User: The target is 7,8-dihydroneopterin aldolase from Mariprofundus erugo.

Target sequence: MIEGLEIATVIGIYDWERDIQQRIRLDIEMLWDISKAAASDDIRDALDYHAITTRLLEYVESASFGLIESLAEGCAGIILNEFSVPWLRLKLSKPLPDLGMKHAAIVIERGVLPG

Starting nanobody, numbered sequentially along the chain: QVQLVESGGGLVQAGDSLRLSCAASGRTGHLIATAWFRQAPGKEREFVAAIDLIDGSTYYADSVRGRFTISKDNAKNTVNLRMNSLKSEDTAIYYCAAARLLFRDLIREPELYEYWGQGTQVTVSS

In silico complex, binder last:
């Protein structure tokens, strides 16, 4: 599980947002099919979350999406397709500077839960 | 590529103050956190202070809380560590470190930080 991963990116549809870096937060639950590998902690320990977070960092920091939905879909696609993760639930949060501590967020669930 | 250069170290007396600066250059626009670590002779490297470069939140080791202040200067692209009421146990090489990603529970951990300066010596004599 990846909790509280924070990265700077360009995100938002307003003109002033196109010129600044804003912090987004990712919280990602990933499930791996371990039933065929004797359902051991070794399979879960083999999931290389360091590689996933590095790849997400590269993707997110170079992105300039208007919609958080688009950024969230891109992040999910990377995990599912490039790392062959069968299922994830991903929450992406963006602060709303006009509204103080309020955040816009999206939760997406993609893939098929294993067994 | 990011380069970090520390400055402001030196020899001082116990009770004195010093101000360390960390200047960042290169592709610095994606940095999200900067921290100071220190290493005394024969000891493990230890966390001193960190600052979130986006919201300004600060974090301190218990041994320095109330005496040290970390701050940022966006105009100069520097992060500063003001050290007051220095003690002989503050003697160490002080390293600046920076990260492009943040897990807040790991902000005190050297493994979070991918860029490191060369260090600056601080010596506090009795």
């Amino acid at each position: 599980m990846i909790e509280g991963l924070e990265i700077a990116t360009v995100i938002g549809i307003y003109d002033w947002e196109r010129d600044i870096q804003q912090r987004i937060r990712l919280d990602i639950e990933m499930l791996w099919d371990i039933s065929k590998a004797a359902a051991s902690d070794d399979i879960r320990d083999a999931l290389d979350y360091h590689a996933i977070t590095t790849r997400l960092l590269e993707y997110v920091e170079s992105a300039s999406f208007g919609l958080i939905e688009s950024l969230a879909e891109g992040c999910a696609g990377i995990i599912l397709n490039e790392f062959s993760v069968p299922w994830l639930r991903l929450k992406l949060s963006k602060p709303l500077p006009d509204l103080g501590m309020k955040h816009a967020a999206i939760v997406i669930e993609r893939g098929v839960l294993p067994g | 590529q990011v380069q970090l250069v520390e400055s402001g170290g030196g020899l001082v007396q116990a009770g004195d103050s010093l101000r360390l600066s960390c200047a960042a250059s290169g592709r610095t626009g994606h940095l999200i956190a900067t921290a100071w670590f220190r290493q005394a002779p024969g000891k493990e490297r230890e966390f001193v202070a960190a600052i979130d470069l986006i919201d300004g939140s600060t974090y301190y080791a218990d041994s320095v809380r109330g005496r040290f202040t970390i701050s940022k200067d966006n105009a100069k692209n520097t992060v500063n560590l003001r050290m007051n009421s220095l003690k002989s146990e503050d003697t160490a090489i002080y390293y600046c470190a920076a990260a492009r990603l943040l897990f807040r529970d790991l902000i005190r951990e050297p493994e979070l930080y991918e860029y490191w300066g060369q260090g600056t010596q601080v010596t506090v004599s009795s």

All structures and outcomes here are computed predictions, and none comes from a binding measurement. What does L102F, in the binder's CDR3, do?

Model: It is predicted to weaken binding greatly. L102 rests against the target's strand residue E6, and their backbones share a hydrogen bond. With phenylalanine there is no reliable model of the complex, so it is only an inference that the ring crowds this close pairing. The starting design remains the template.

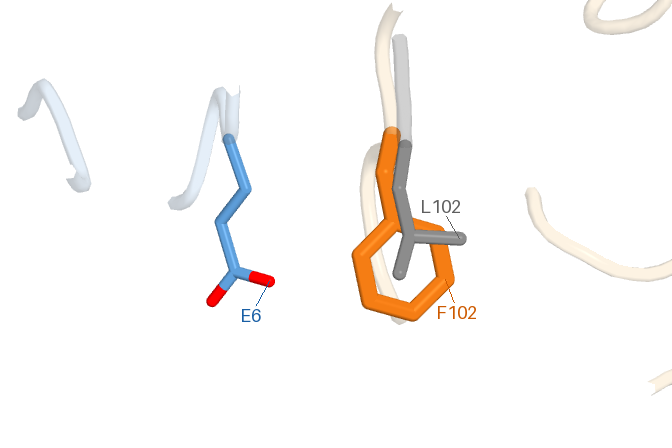
L102F near the target's E6, with the old side chain gray, the new one orange and target residues blue. Here and below, any dashes link polar atoms that lie close in one sampled model; the text goes by what most predictions agree on, which may be fewer bonds.

User: What about I54L, in CDR2?

Model: This candidate is expected to be a stronger binder and becomes the template. Both residues lie against the target's R23, so the contacts do not explain the gain. Leucine branches farther from the backbone and may fit the arginine's hydrocarbon stem better.

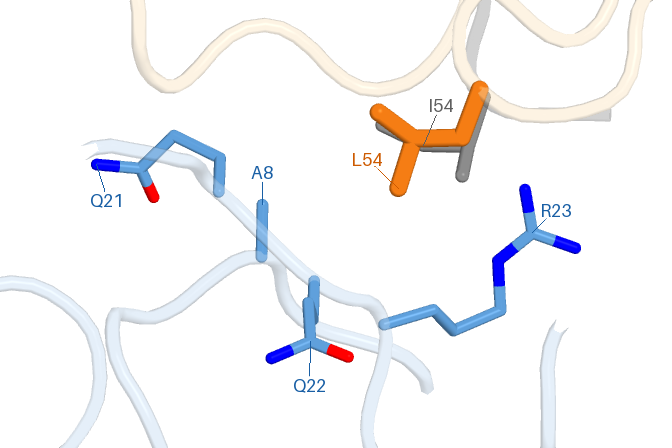
I54L with the target's A8, Q21, Q22 and R23.

User: And L102V on that template?

Model: The candidate is predicted to bind much more weakly. It cannot be placed with confidence, so the fate of the contacts with the target's E6 is unknown. Since a smaller and a larger hydrophobic residue both fare poorly, leucine's particular shape seems to matter.

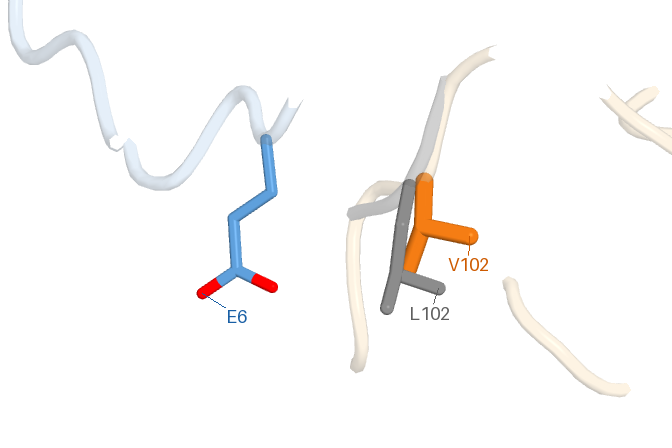
L102V beside the target's E6.

User: How does L54D fare?

Model: It is predicted to weaken binding sharply. Aspartate might in principle pair with the target's R23, but no dependable pose emerges. It likely gives up leucine's nonpolar contact while adding charge close to the binder's own D52 and D55.

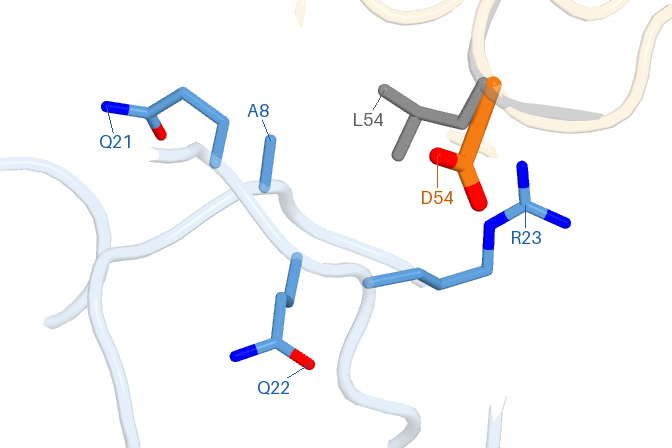
L54D laid onto the template's pose, with the target's A8, Q21, Q22 and R23.

User: What happens with D55E, L101K and R104N together?

Model: A far weaker binder is expected. In the template, D55 forms a salt bridge with the target's R23, L101 sits against its L5 and L57, and R104 pairs with its E6. The new arrangement is uncertain. Putting lysine against two leucines could be costly, but no single substitution can be blamed.

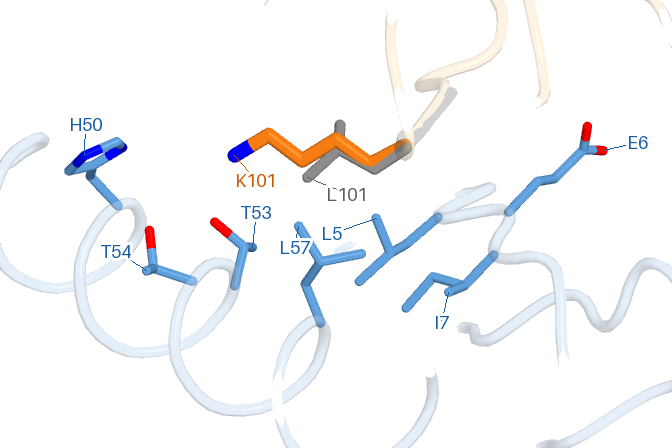
L101K with the target's L5, E6, I7, H50, T53, T54 and L57.

User: What does D55I do alone?

Model: It is predicted to weaken binding considerably. Isoleucine still touches the target's R23 but cannot make aspartate's salt bridge. Nonpolar contact here appears to be a poor replacement for a negative charge near the arginine.

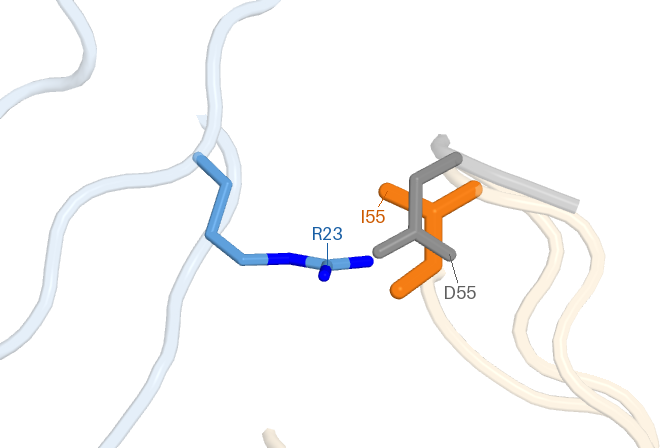
D55I next to the target's R23.

User: And L54S?

Model: This candidate is predicted to bind far more weakly, and its position on the target is unresolved. Serine is small and polar, with little of the surface that leucine lays against the target's R23. Since serine is uncharged, lost nonpolar bulk is a simpler explanation for both it and aspartate than charge is.

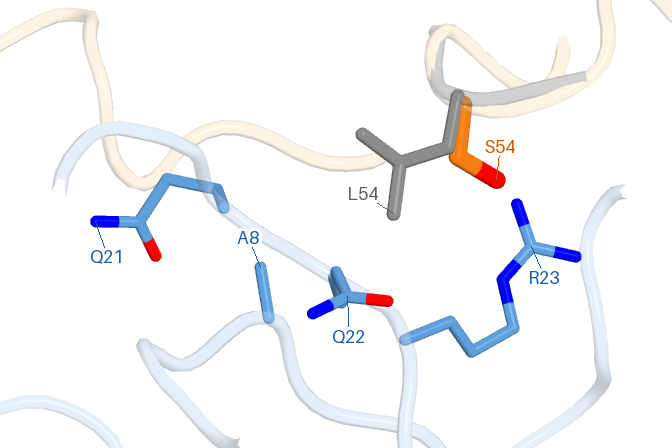
L54S superimposed on the template's pose, with the target's A8, Q21, Q22 and R23.

User: How about combining D52N, D55E and L102N?

Model: The combination is expected to be a much weaker binder. D52 normally pairs with the target's R23 while lying near the like-charged E6, and asparagine removes its charge. D55E lengthens the other partner of R23, and L102N makes the side chain against E6 polar. With no trustworthy pose, their effects cannot be separated.

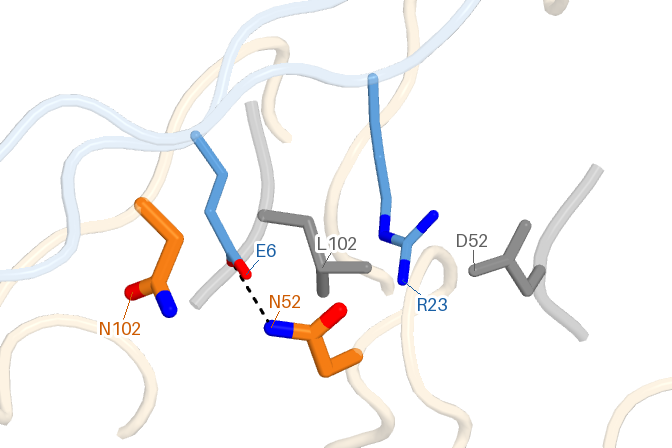
L102N and D52N with the target's E6 and R23.

User: What is the effect of F103L, in CDR3?

Model: It is predicted to weaken binding substantially. The F103 ring lies along the target's strand, across I2, E3, G4 and L5. The leucine candidate has no well-defined complex, but a broad, flat ring plausibly covers this stretch better, especially where glycine leaves the backbone exposed.

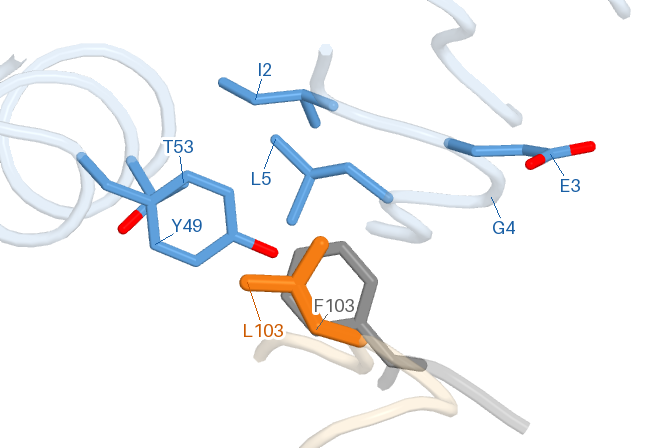
F103L with the target's I2, E3, G4, L5, Y49 and T53.

User: And D52Y?

Model: A much weaker binder is expected, with no convincing placement on the target. Tyrosine removes both the attraction to the target's R23 and the repulsion from its E6. The large ring may simply not fit near those residues, so this does not show that the charge is needed.

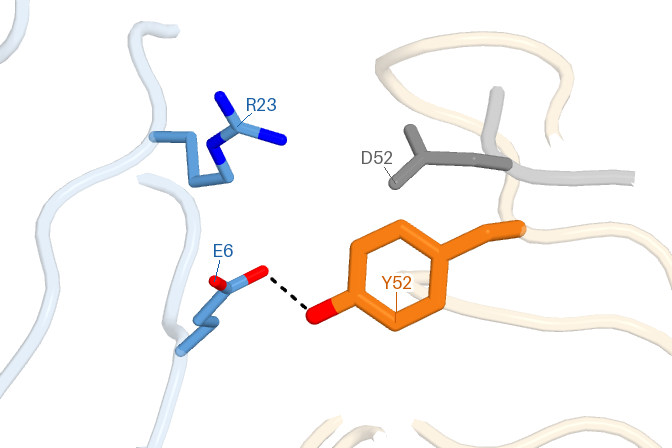
D52Y near the target's E6 and R23.

User: What does L101M do?

Model: It is predicted to strengthen binding, and this candidate becomes the template. Like leucine, methionine touches the target's L5 on the strand and L57 on the helix. The partners are unchanged, so the reason is unclear, though a longer, flexible, nonpolar chain may settle between them more comfortably.

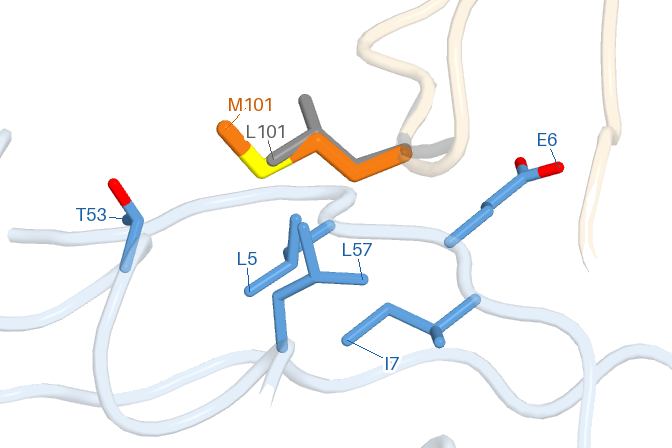
L101M with the target's L5, E6, I7, T53 and L57.

User: How about R27K, in CDR1?

Model: The candidate is predicted to bind about as tightly as the template, which stays as it is. R27 forms a salt bridge with the target's helix residue E61, whereas lysine makes no lasting contact. That bridge apparently contributes little.

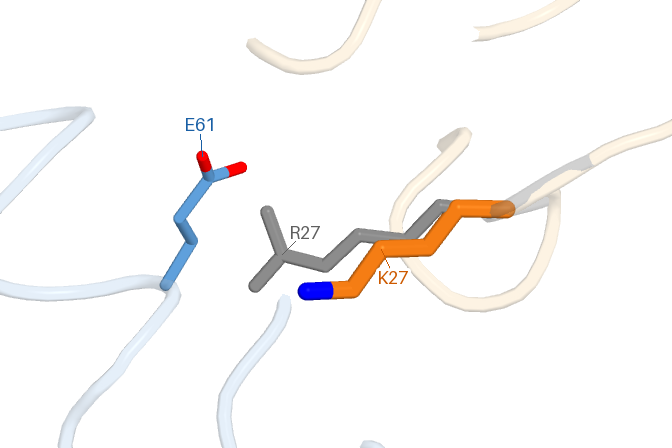
R27K and the target's E61.

User: What about R27L with F103Q and R104E?

Model: Together they are predicted to weaken binding severely, leaving the pose in doubt. Leucine cannot bridge to the target's E61, glutamine replaces the ring along its strand, and glutamate reverses the charge facing its E6. The CDR3 substitutions are the likelier causes, given that the bridge from R27 seems dispensable, but neither is isolated.

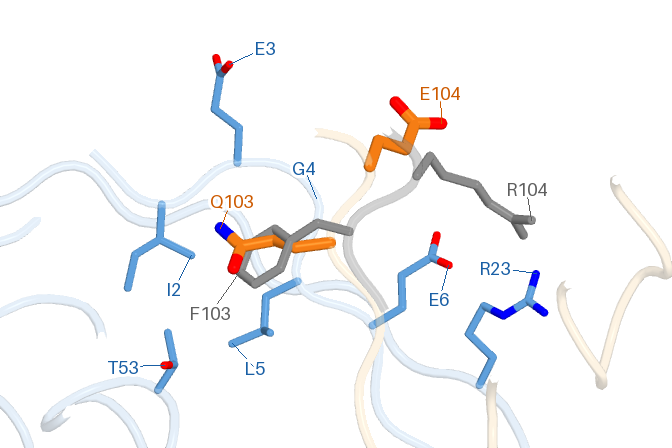
F103Q and R104E with the target's I2, E3, G4, L5, E6, R23 and T53.

User: And R104L by itself?

Model: It is expected to be a far weaker binder. R104 both leans on the target's E6 and forms a salt bridge with it, despite the like-charged R23 nearby. Leucine yields no credible complex, which suggests that nonpolar bulk cannot replace arginine's charge and reach.

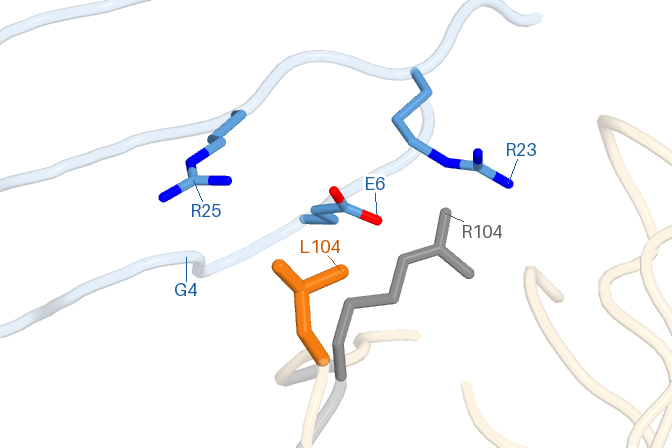
R104L with the target's G4, E6, R23 and R25.

User: How do L54I, L102P and R104K fare together?

Model: This candidate is predicted to bind much more weakly, and its contacts cannot be assigned. L54I restores the earlier residue against the target's R23, while R104K keeps a positive charge on a shorter chain. Proline lacks a backbone NH and could disrupt the pairing with the target's E6, making it a suspect but not a proven cause.

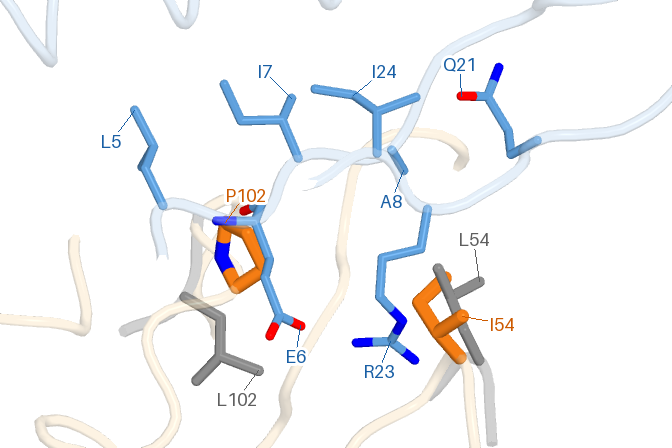
L54I and L102P laid onto the template's pose, with the target's L5, E6, I7, A8, Q21, R23 and I24.

User: What does D55Y do?

Model: It is predicted to weaken binding. Tyrosine lies against the target's R23 in place of the salt bridge, and the binder's R104 loses its close packing with the target's E6. As with isoleucine, an uncharged bulky residue seems to serve less well than aspartate, although the predicted loss is milder here.

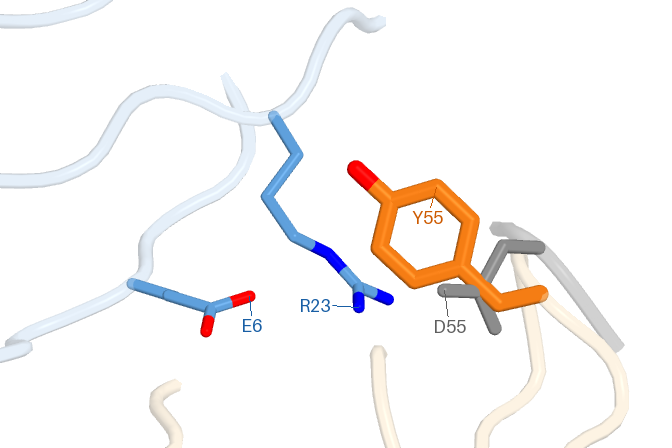
D55Y with the target's E6 and R23.

User: What about R27K, D52T and L112Q together?

Model: This candidate is predicted to bind more tightly, so all three substitutions enter the template. None of the new side chains contacts the target steadily. The salt bridges from R27 to the target's E61 and from D52 to its R23 disappear, as does the repulsion between D52 and its E6. Meanwhile, L54 gains contact with the target's A8 and Q22, and L102, whose packing against E6 is absent from the previous template, regains it.

A small neutral residue at 52 may let the loops settle closer. R27K alone makes little difference, but D52T cannot be separated from L112Q in CDR3, so the credit remains open.

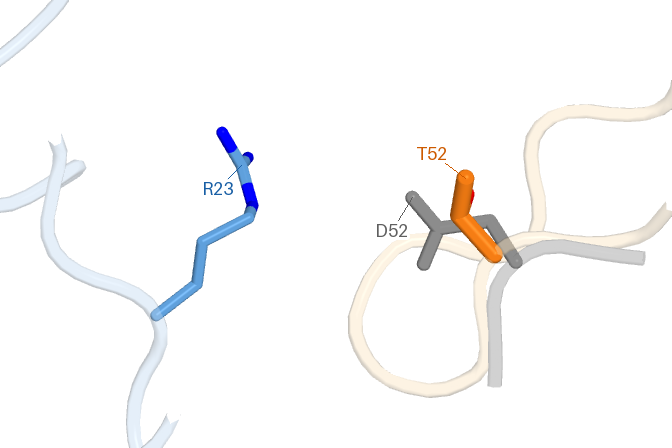
D52T near the target's R23.

User: And R104D on this template?

Model: It is predicted to weaken binding greatly. Aspartate forms a salt bridge with the target's R25 and a backbone hydrogen bond with its G4, but attraction to its E6 turns into repulsion. The binder's L102 also loses its packing on E6, and F103 loses contact with G4. The new bonds apparently do not compensate for the disturbance along CDR3.

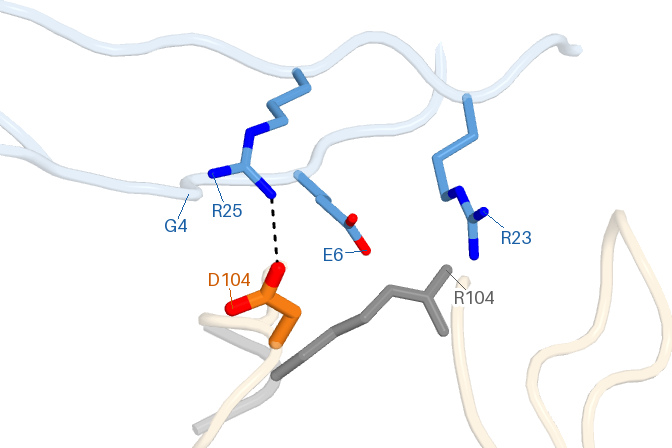
R104D with the target's G4, E6, R23 and R25.

User: Which design is best overall?

Model: The one carrying R27K, D52T, I54L, L101M and L112Q. It is predicted to bind much more tightly than the starting nanobody, with moderate confidence in the modelled interface.

Final sequence: QVQLVESGGGLVQAGDSLRLSCAASGKTGHLIATAWFRQAPGKEREFVAAITLLDGSTYYADSVRGRFTISKDNAKNTVNLRMNSLKSEDTAIYYCAAARMLFRDLIREPEQYEYWGQGTQVTVSS

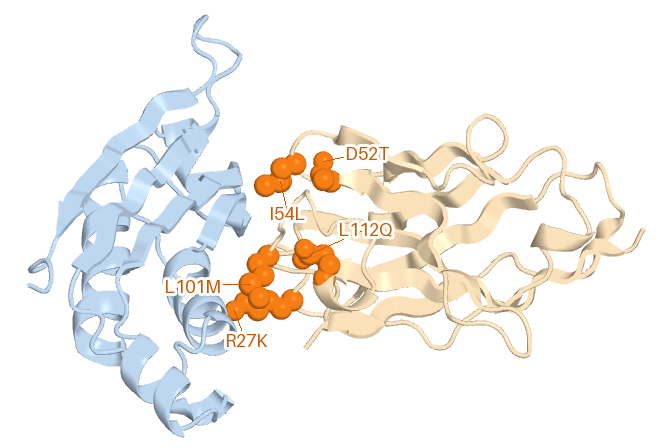
The whole final complex, with the target pale blue, the binder pale orange and side chains that differ from the start as orange spheres.

User: What does this target want from a binder?

Model: The predictions favor a CDR3 fitted closely along the target's strand from I2 to E6. That means an aromatic ring at binder position 103, leucine at 102 with its backbone bonded to E6, and a positive arginine at 104 to pair with the same glutamate. At 101 they favor flexible, nonpolar methionine, which in the final model touches the target's L5, T53 and L57. The binder's R100 and H30 meet the helix at E61, and I32 lies against E6 and I7, but these three positions are untested.

Around the target's R23, the predictions favor leucine at binder position 54 and aspartate at 55, although D55 shows only packing in the final model, so a salt bridge may not be its whole role. Small, neutral threonine is accommodated at 52, and the salt bridges from 27 and 52 appear dispensable.

They disfavor small polar or acidic residues at 54, bulky uncharged ones at 55, a large ring at 52, reshaping the leucine at 102, trading the ring at 103 for leucine, and removing or reversing the charge at 104.